# Substitutions in a minibinder designed against a Cohaesibacter DUF3168 protein

The target was a DUF3168 domain-containing protein from Cohaesibacter.

Target sequence: MALDTAKAQEALVIKLTDAAICDGRVYDFLPESSSSQKGAVGQVYPFCVLDDLRIEEDDVGRAQRDLLYQVVQVWTKAGGKAEAQQISDAIKALLHRLTLAVSDGQSLRIVWENTQVFNDADGRAYRGAMRFRIHHEEDC

Starting binder sequence: PLGPMSPEERKAFKVFARELRENRPEYRGKSAEELMEIARDDLALYIEFMRWVVMNIEKWQNQ

Computed backbone of the complex, before any changes:
Amino acid sequence: MALDTAKAQEALVIKLTDAAICDGRVYDFLPESSSSQKGAVGQVYPFCVLDDLRIEEDDVGRAQRDLLYQVVQVWTKAGGKAEAQQISDAIKALLHRLTLAVSDGQSLRIVWENTQVFNDADGRAYRGAMRFRIHHEEDC
Amino acid sequence: PLGPMSPEERKAFKVFARELRENRPEYRGKSAEELMEIARDDLALYIEFMRWVVMNIEKWQNQ
Repeated sequence: MALDTAKAQEALVIKLTDAAICDGRVYDFLPESSSSQKGAVGQVYPFCVLDDLRIEEDDVGRAQRDLLYQVVQVWTKAGGKAEAQQISDAIKALLHRLTLAVSDGQSLRIVWENTQVFNDADGRAYRGAMRFRIHHEEDC
Repeated sequence: PLGPMSPEERKAFKVFARELRENRPEYRGKSAEELMEIARDDLALYIEFMRWVVMNIEKWQNQ
């Protein structure tokens, strides 16, 4: 039975939102504007963006139906790099080795793989990205 | 726009920009520095960069 990726990502958003990650400012889409961060000038920080779930490819590019990955991006402004690291640590603690129910008989097992946090040279904004590997599980 | 990129961020971005120029015709005529400036103003491009960073650690950390 194929995984419904829209419901799977919804379950991830709900899990993060219920834990008050970024005070519930968790988004599963990118802002439509590709031309500027002018909308981001009014954006309340911190916030979190989930990229689309992606099928993990093997060494020769063949898709693995039971393996996916999720990239999670964290944006902070006040609180320095400690805030971005604290939010990333909280997301990792919440999701690492979690089995998350999606629908009848289907769940995701989530494993953290890596985190990268950058700051700008002025230290005014911090950005992080996290990669999670996800195994789709079915109860039979 | 985002503030200036840190040295480590620039290191990663230069590798990303090389691939971006190879794979995307709309960026082929632009220098890495020009692309950095575009990414500071374009949230979608910067988010694509950060996704690339965590997916391609091996490509940029050894530069």

All structures were computed, and each statement about binding rests on an assessment of those models, not on measurement.

1. The first mutant combined D42L, L43M and F49Y, and its predicted binding was far weaker than that of the starting design. In the original binder, Leu43 and Phe49 of helix 3 rested against target Trp75 and Phe118 respectively, while loop residue Asp42 only grazed the target. No reliable complex was obtained for the mutant, so the loss could not be traced to one substitution. The starting design remained the running best.

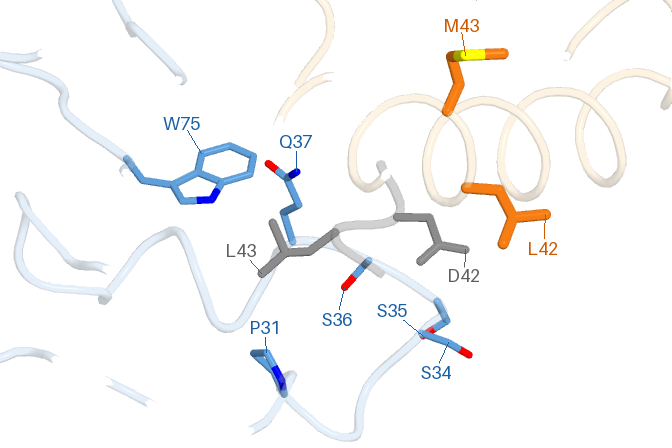
L43M and D42L are overlaid on the earlier pose near target Ser34, Gln37 and Trp75, with old side chains gray, new ones orange and target residues blue. Throughout, dashed lines are the polar contacts of just the one model drawn; only those that persist from model to model count as bonds in the text.

2. With I47Q, M55D and I57P, the modelled interface improved. In helix 3, Ile47 had lain against target Leu30, Gln73 and Trp75; Gln47 instead concentrated on Gln73, packing and hydrogen bonding with it. Asp55 traded methionine's contacts with target Tyr69, Val71 and Arg131 for salt bridges to Arg54 and Arg131. Pro57, like the isoleucine before it, only brushed target Asn114. Matching an acid to the arginines and an amide to the glutamine plausibly helped, although neither was tested alone. All three substitutions were carried into the new running best.

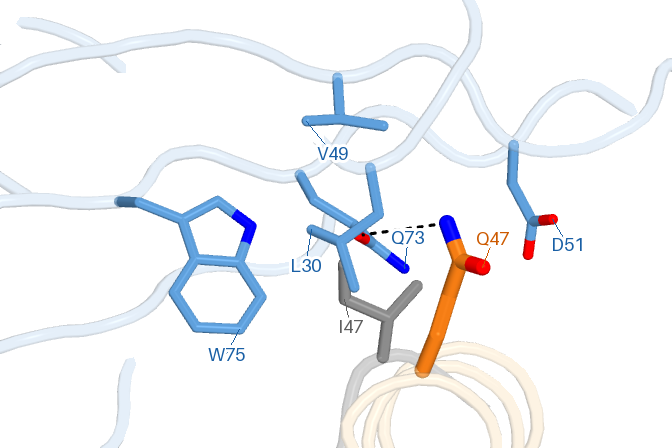
I47Q is shown with target Leu30, Asp51, Gln73 and Trp75.

3. The pair F49L and V54D was expected to reduce affinity sharply, and the mutant could not be placed with confidence. Binder Val54 had nestled among target Val71, Asn114, Ala129 and Arg131, its backbone hydrogen bonded to Asn114. A carboxylate would probably be costly to bury there, even beside an arginine, and Leu49 would offer target Phe118 less surface than an aromatic ring.

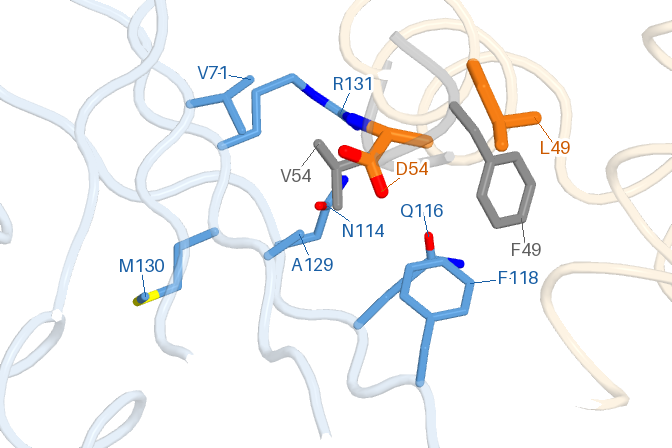
V54D and F49L are shown with target Val71, Asn114, Phe118, Ala129 and Arg131.

4. E8I together with V54Y was predicted to be severely damaging. Binder Glu8, in helix 1, had leaned on target Phe118, but the mutant's contacts were too uncertain to compare. Tyrosine may have been too bulky for the space Val54 filled. With the aspartate result, this suggested a site suited to a small nonpolar residue, though both mutants carried a second substitution.

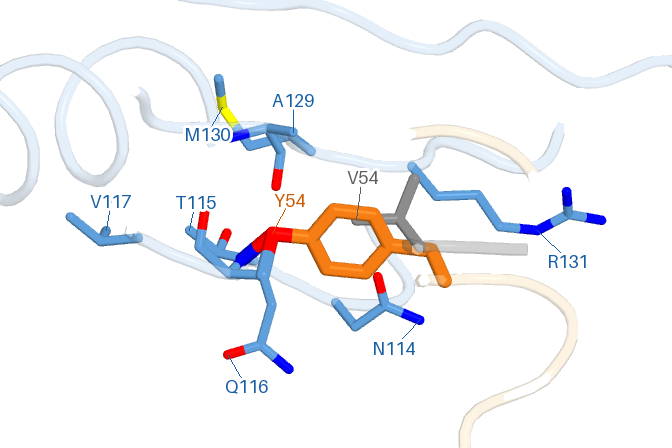
V54Y is shown with target Asn114, Gln116, Ala129 and Arg131.

5. The modelled interface deteriorated markedly with A12S and Q47N. Binder Ala12 had packed against target Phe118, whereas the more polar Ser12 scarcely reached it. Asn47 kept the hydrogen bond to target Gln73 and also touched Leu30. Elsewhere, binder Trp60 lost Phe118 and Met50 lost Gln73. Looser packing around Phe118 was a possible cause, but the shorter amide could not be excluded.

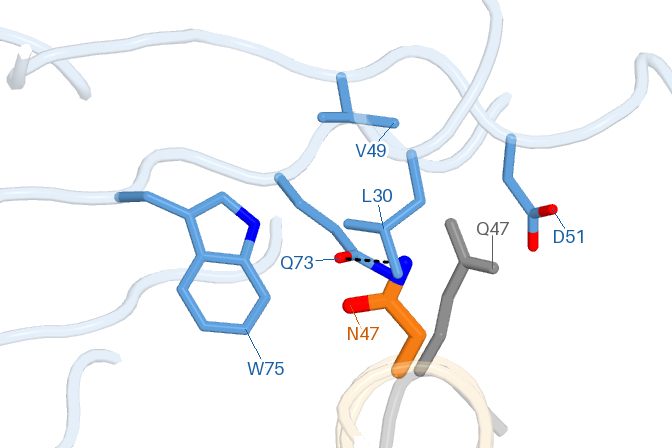
Q47N is shown with target Leu30, Asp51, Gln73 and Trp75.

6. For the mutant carrying G3S, S6Y and D55E, predicted binding was weaker. Ser3 gained packing on target Tyr126 and a hydrogen bond to Arg127. Tyr6, however, exchanged serine's hydrogen bond to the target Asn119 backbone for contacts with Asp120 and Arg124, and the backbone bond between binder Pro4 and target Ala121 disappeared. Glu55 still formed a salt bridge with target Arg54 but merely packed on Arg131. The new contacts apparently did not repay the polar ones lost.

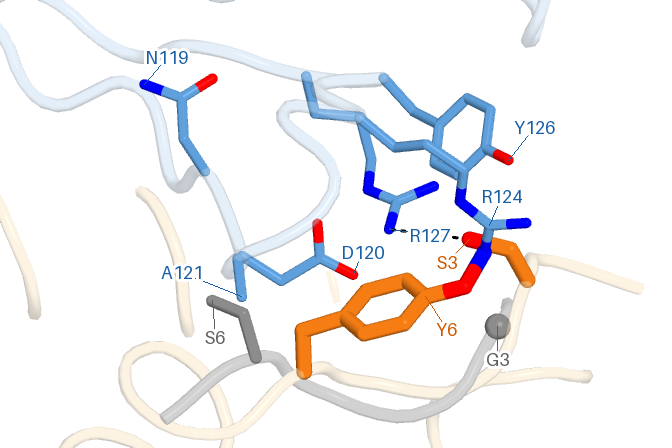
S6Y and G3S are shown with target Asn119, Asp120, Arg124, Tyr126 and Arg127.

7. Introducing E9I and P57Q was expected to lower affinity greatly, and left the binding mode unresolved. Binder Glu9, in helix 1, had lain against target Phe118 and formed a salt bridge with Arg127, despite the nearby negative charge of Asp120. Isoleucine could not supply that bridge. Since Pro57 had little contact with the target, position 9 was the likelier source of the loss.

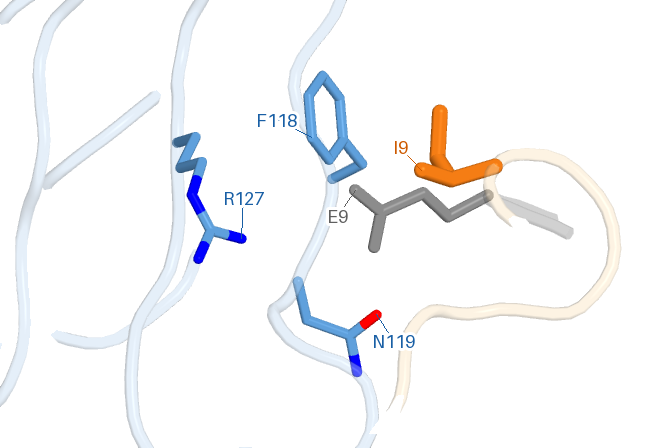
E9I is shown with target Phe118, Asn119 and Arg127.

8. P1K, E9L and M50Y together were predicted to be highly damaging, and no dependable pose emerged. Binder Met50 had fitted among target Gln73, Trp75, Arg127, Gly128 and Ala129, where a rigid tyrosine might be harder to accommodate than a flexible methionine. Leu9 also removed the charge that paired with Arg127. Binder Pro1 had been peripheral, just grazing target Lys38.

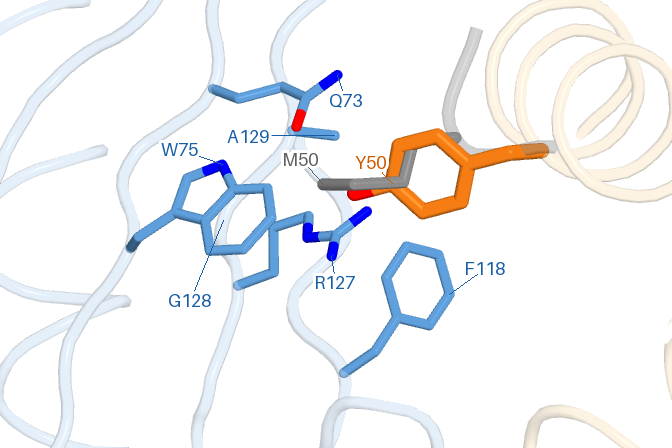
M50Y is shown with target Gln73, Trp75, Arg127, Gly128 and Ala129.

9. Predicted binding fell steeply with E9S and D41P. Ser9 still touched target Phe118, but the salt bridge to Arg127 was gone, as were the hydrogen bonds from binder Tyr46 to Arg127 and from Gln47 to target Gln73. Pro41, replacing a helix 2 residue with no steady target contact, brushed target Lys38 and Gly39. New interactions, including a salt bridge from binder Arg40 to target Asp120, seemingly failed to compensate.

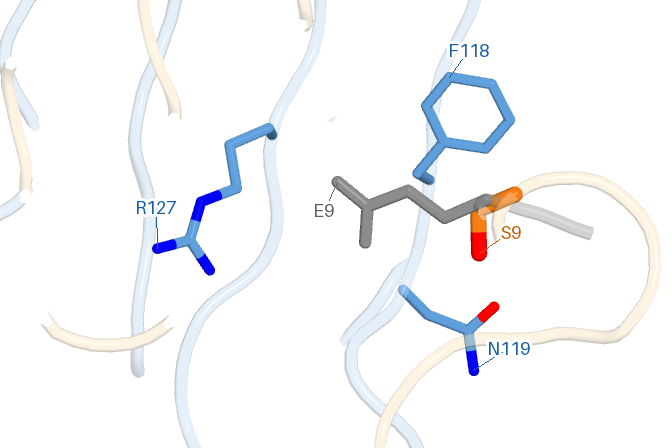
E9S is shown with target Phe118, Asn119 and Arg127.

10. The substitutions L2F and R51D were expected to reduce affinity. Phe2 packed against target Trp75, which the loop's leucine had only skimmed. In helix 3, Arg51 had formed a salt bridge with target Asp51 while lying close to the like charge of target Arg54. Reversing the charge placed an acid beside the target's aspartate, and this probably outweighed any benefit from the added ring.

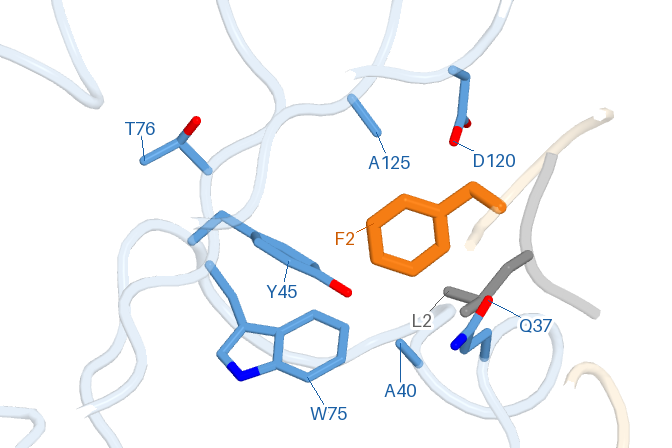
L2F is shown with target Gln37, Tyr45, Trp75 and Asp120.

11. The next mutant, Y46F with M50R and D55E, was predicted to bind far more weakly and had no trustworthy pose. Binder Tyr46 had packed on target Trp75 and Arg127 and hydrogen bonded to the latter; phenylalanine lacked its hydroxyl. Arg50 would bring a positive charge into a close-packed site beside Arg127, and Glu55 lengthened the acid serving target Arg54 and Arg131. Any of these could have contributed.

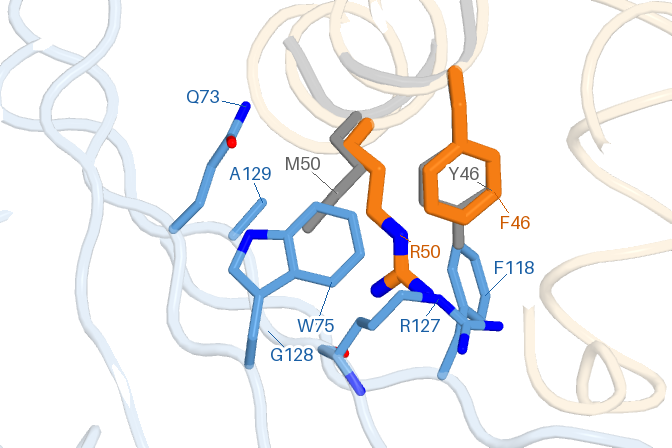
M50R and Y46F are overlaid on the earlier pose near target Gln73, Trp75, Arg127 and Ala129.

12. P4D and M5F, both in the binder's N-terminal loop, were expected to enhance affinity. Asp4 preserved proline's backbone hydrogen bond with target Ala121, and Phe5 made only glancing contact with target Asn119 and Ala121, much as methionine had with Ala121. The contacts therefore did not explain the gain. Both substitutions were kept, and this mutant became the running best.

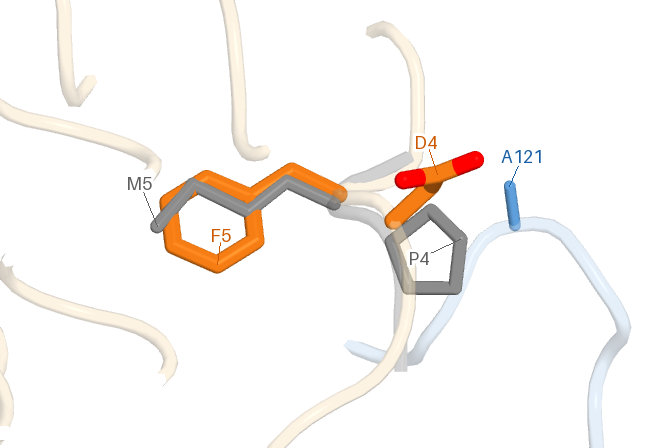
P4D and M5F are shown with target Ala121.

13. E9D combined with L43G made the modelled interface deteriorate severely, leaving no credible pose. Asp9 retained the negative charge but may have been too short both to cover target Phe118 and to reach Arg127. Gly43 removed the side chain that, in the running best, rested on target Leu30, and might also have destabilized helix 3.

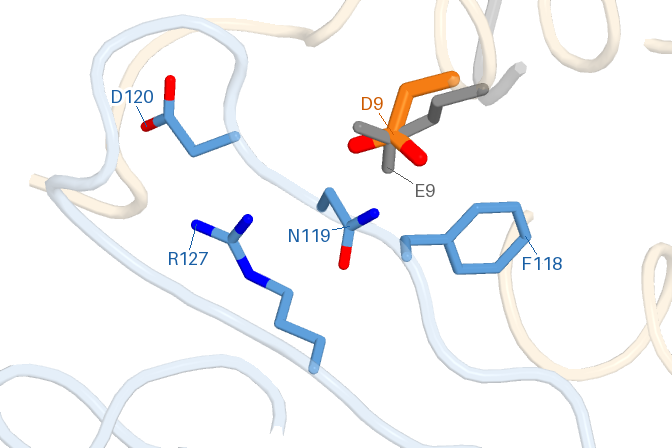
E9D is shown with target Phe118, Asp120 and Arg127.

14. With L2I, D4N and F49D, predicted binding was much weaker, and the mutant's placement was uncertain. Binder Leu2 had packed on target Arg127, while Asp4 bonded to Ala121 through its backbone, which asparagine could in principle also do. F49D was the most drastic substitution, putting a charge where an aromatic ring had met target Phe118. Tyrosine and leucine had also accompanied large predicted losses here, hinting at a preference for phenylalanine itself.

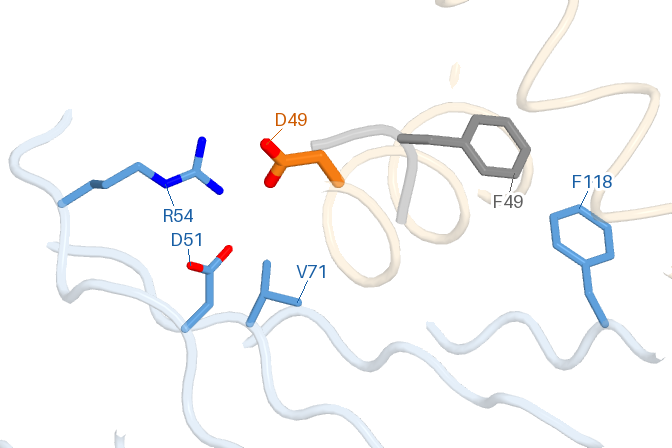
F49D is overlaid on the earlier pose, with target Asp51, Arg54, Val71 and Phe118 drawn.

15. Pairing E9N with W60Y was predicted to be strongly damaging and gave no convincing complex. Neutral Asn9 could not form the salt bridge to target Arg127, and Tyr60 offered a smaller ring than the loop tryptophan that had covered target Gln116 and Phe118. Every replacement of binder Glu9 thus far had fared poorly, consistent with a need for both its length and its charge, although none was isolated.

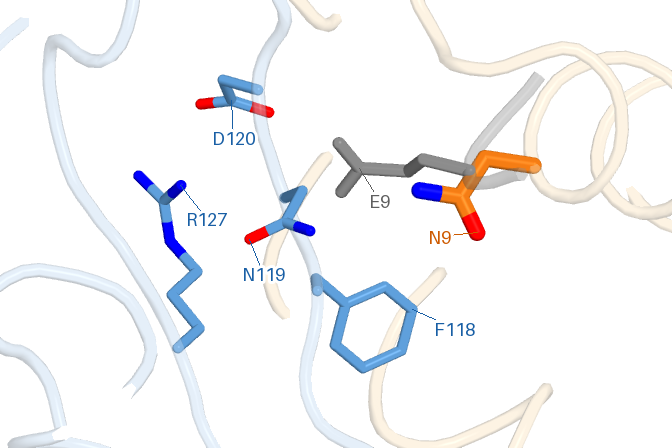
E9N is shown with target Phe118, Asp120 and Arg127.

16. A large drop in affinity was expected for G3A, Y46W and R51K, and the models did not settle on a pose. The backbone of binder Gly3 had hydrogen bonded to target Asp120, perhaps in a geometry that suited glycine. Trp46 enlarged the ring beside target Trp75 and Arg127 while giving up the hydroxyl. Lys51 kept the charge facing target Asp51, though not arginine's shape. The individual effects could not be separated.

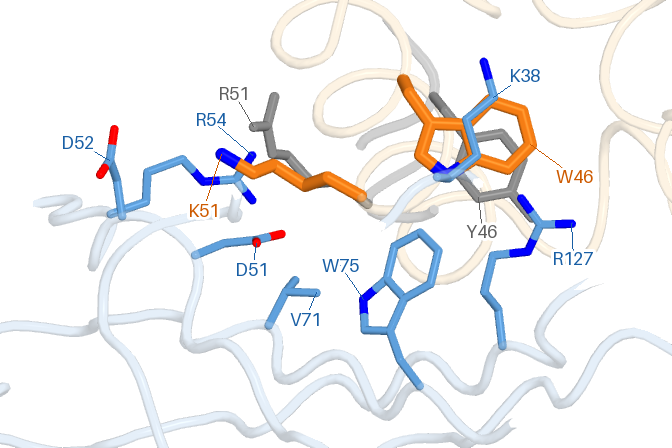
Y46W and R51K are shown with target Asp51, Arg54, Trp75 and Arg127.

17. Under L2S, G3S and F5M, the modelled interface deteriorated. Ser2 made no steady contact in place of leucine's packing on target Arg127, Ser3 lacked glycine's backbone bond to Asp120, and the restored Met5 only brushed Asp120. Binder Leu43 and Met50 picked up target Trp75 and Phe118 respectively, while Ala12 lost Phe118 and Met50 lost Gln73. A less firmly anchored N-terminal loop may have accounted for the decline.

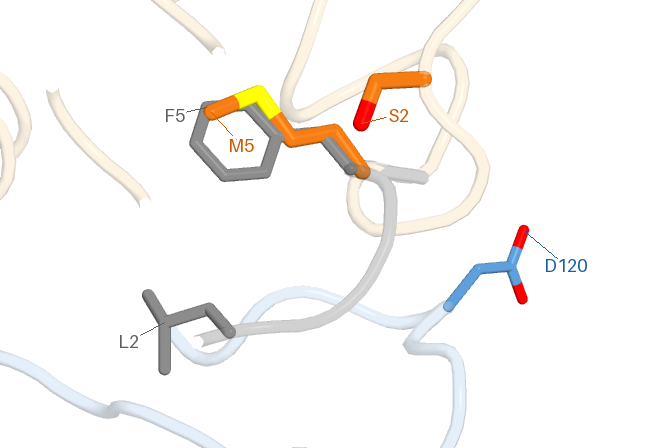
L2S and F5M are shown near target Asp120, with the old binder overlaid on the new pose.

18. E8K, R51I and V53A gave far weaker predicted binding, with no reliable placement. Binder Glu8 and Val53 had both packed on target Phe118, and Val53 also on Gln116. Ala53 would thin that cover, Lys8 reversed a charge beside it, and Ile51 could not form the salt bridge to target Asp51. The loss may have been cumulative.

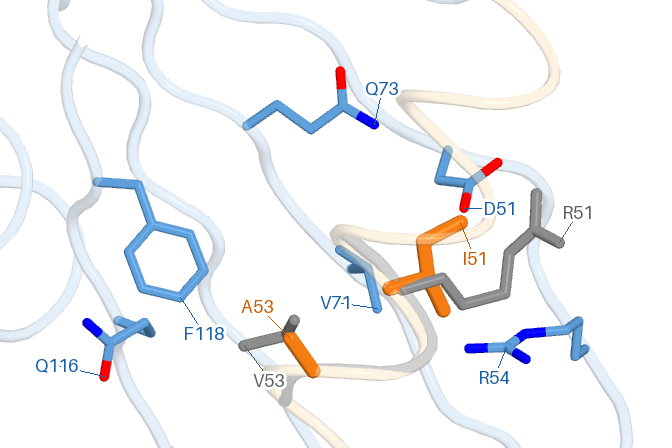
R51I and V53A are overlaid on the earlier pose near target Asp51, Arg54, Gln116 and Phe118.

The best design overall was mutant 12, which carried P4D, M5F, I47Q, M55D and I57P. Its predicted binding was far stronger than that of the starting design, and its interface was modelled with confidence.

Final binder sequence: PLGDFSPEERKAFKVFARELRENRPEYRGKSAEELMEIARDDLALYQEFMRWVVDNPEKWQNQ

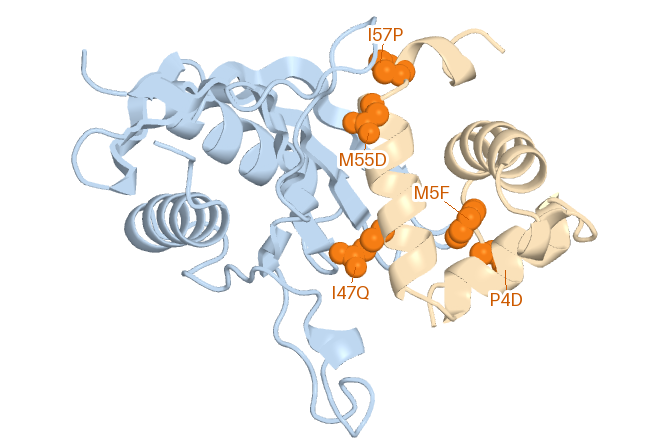
The whole final complex is shown with the target pale blue, the binder pale orange and the side chains that differ from the start as orange spheres.

Because every mutant combined substitutions, the preferences at single positions remained inferences. The predictions favored a binder that laid helix 3 across the target's strands and surrounded target Phe118 with Phe49, Val53, Trp60, Ala12 and the stems of Glu8 and Glu9. They also favored a flexible, uncharged methionine at binder position 50, between target Trp75 and Ala129, a small nonpolar valine at 54, and a leucine at 43 against target Leu30.

Around this packing, the models preferred well-matched polar partners: binder Glu9 and Tyr46 for target Arg127, Gln47 for Gln73, Arg51 for Asp51, and Asp55 for Arg54 and Arg131. In the binder's N-terminal loop, Gly3, Asp4 and Ser6 hydrogen bonded to target Asp120, Ala121 and Asn119 respectively, with Leu2 resting on Arg127. Asp4 and Phe5 were favored as a pair, for reasons the contacts did not reveal.

The predictions weighed against replacing binder Glu9 or Phe49, placing charge or bulk at 50 or 54, removing the hydroxyl at 46, setting an acid opposite target Asp51, and disturbing the loop's hydrogen bonds. Even conservative substitutions appeared in mutants with weaker predicted binding, suggesting that side-chain length and shape mattered on this surface as well as chemical class.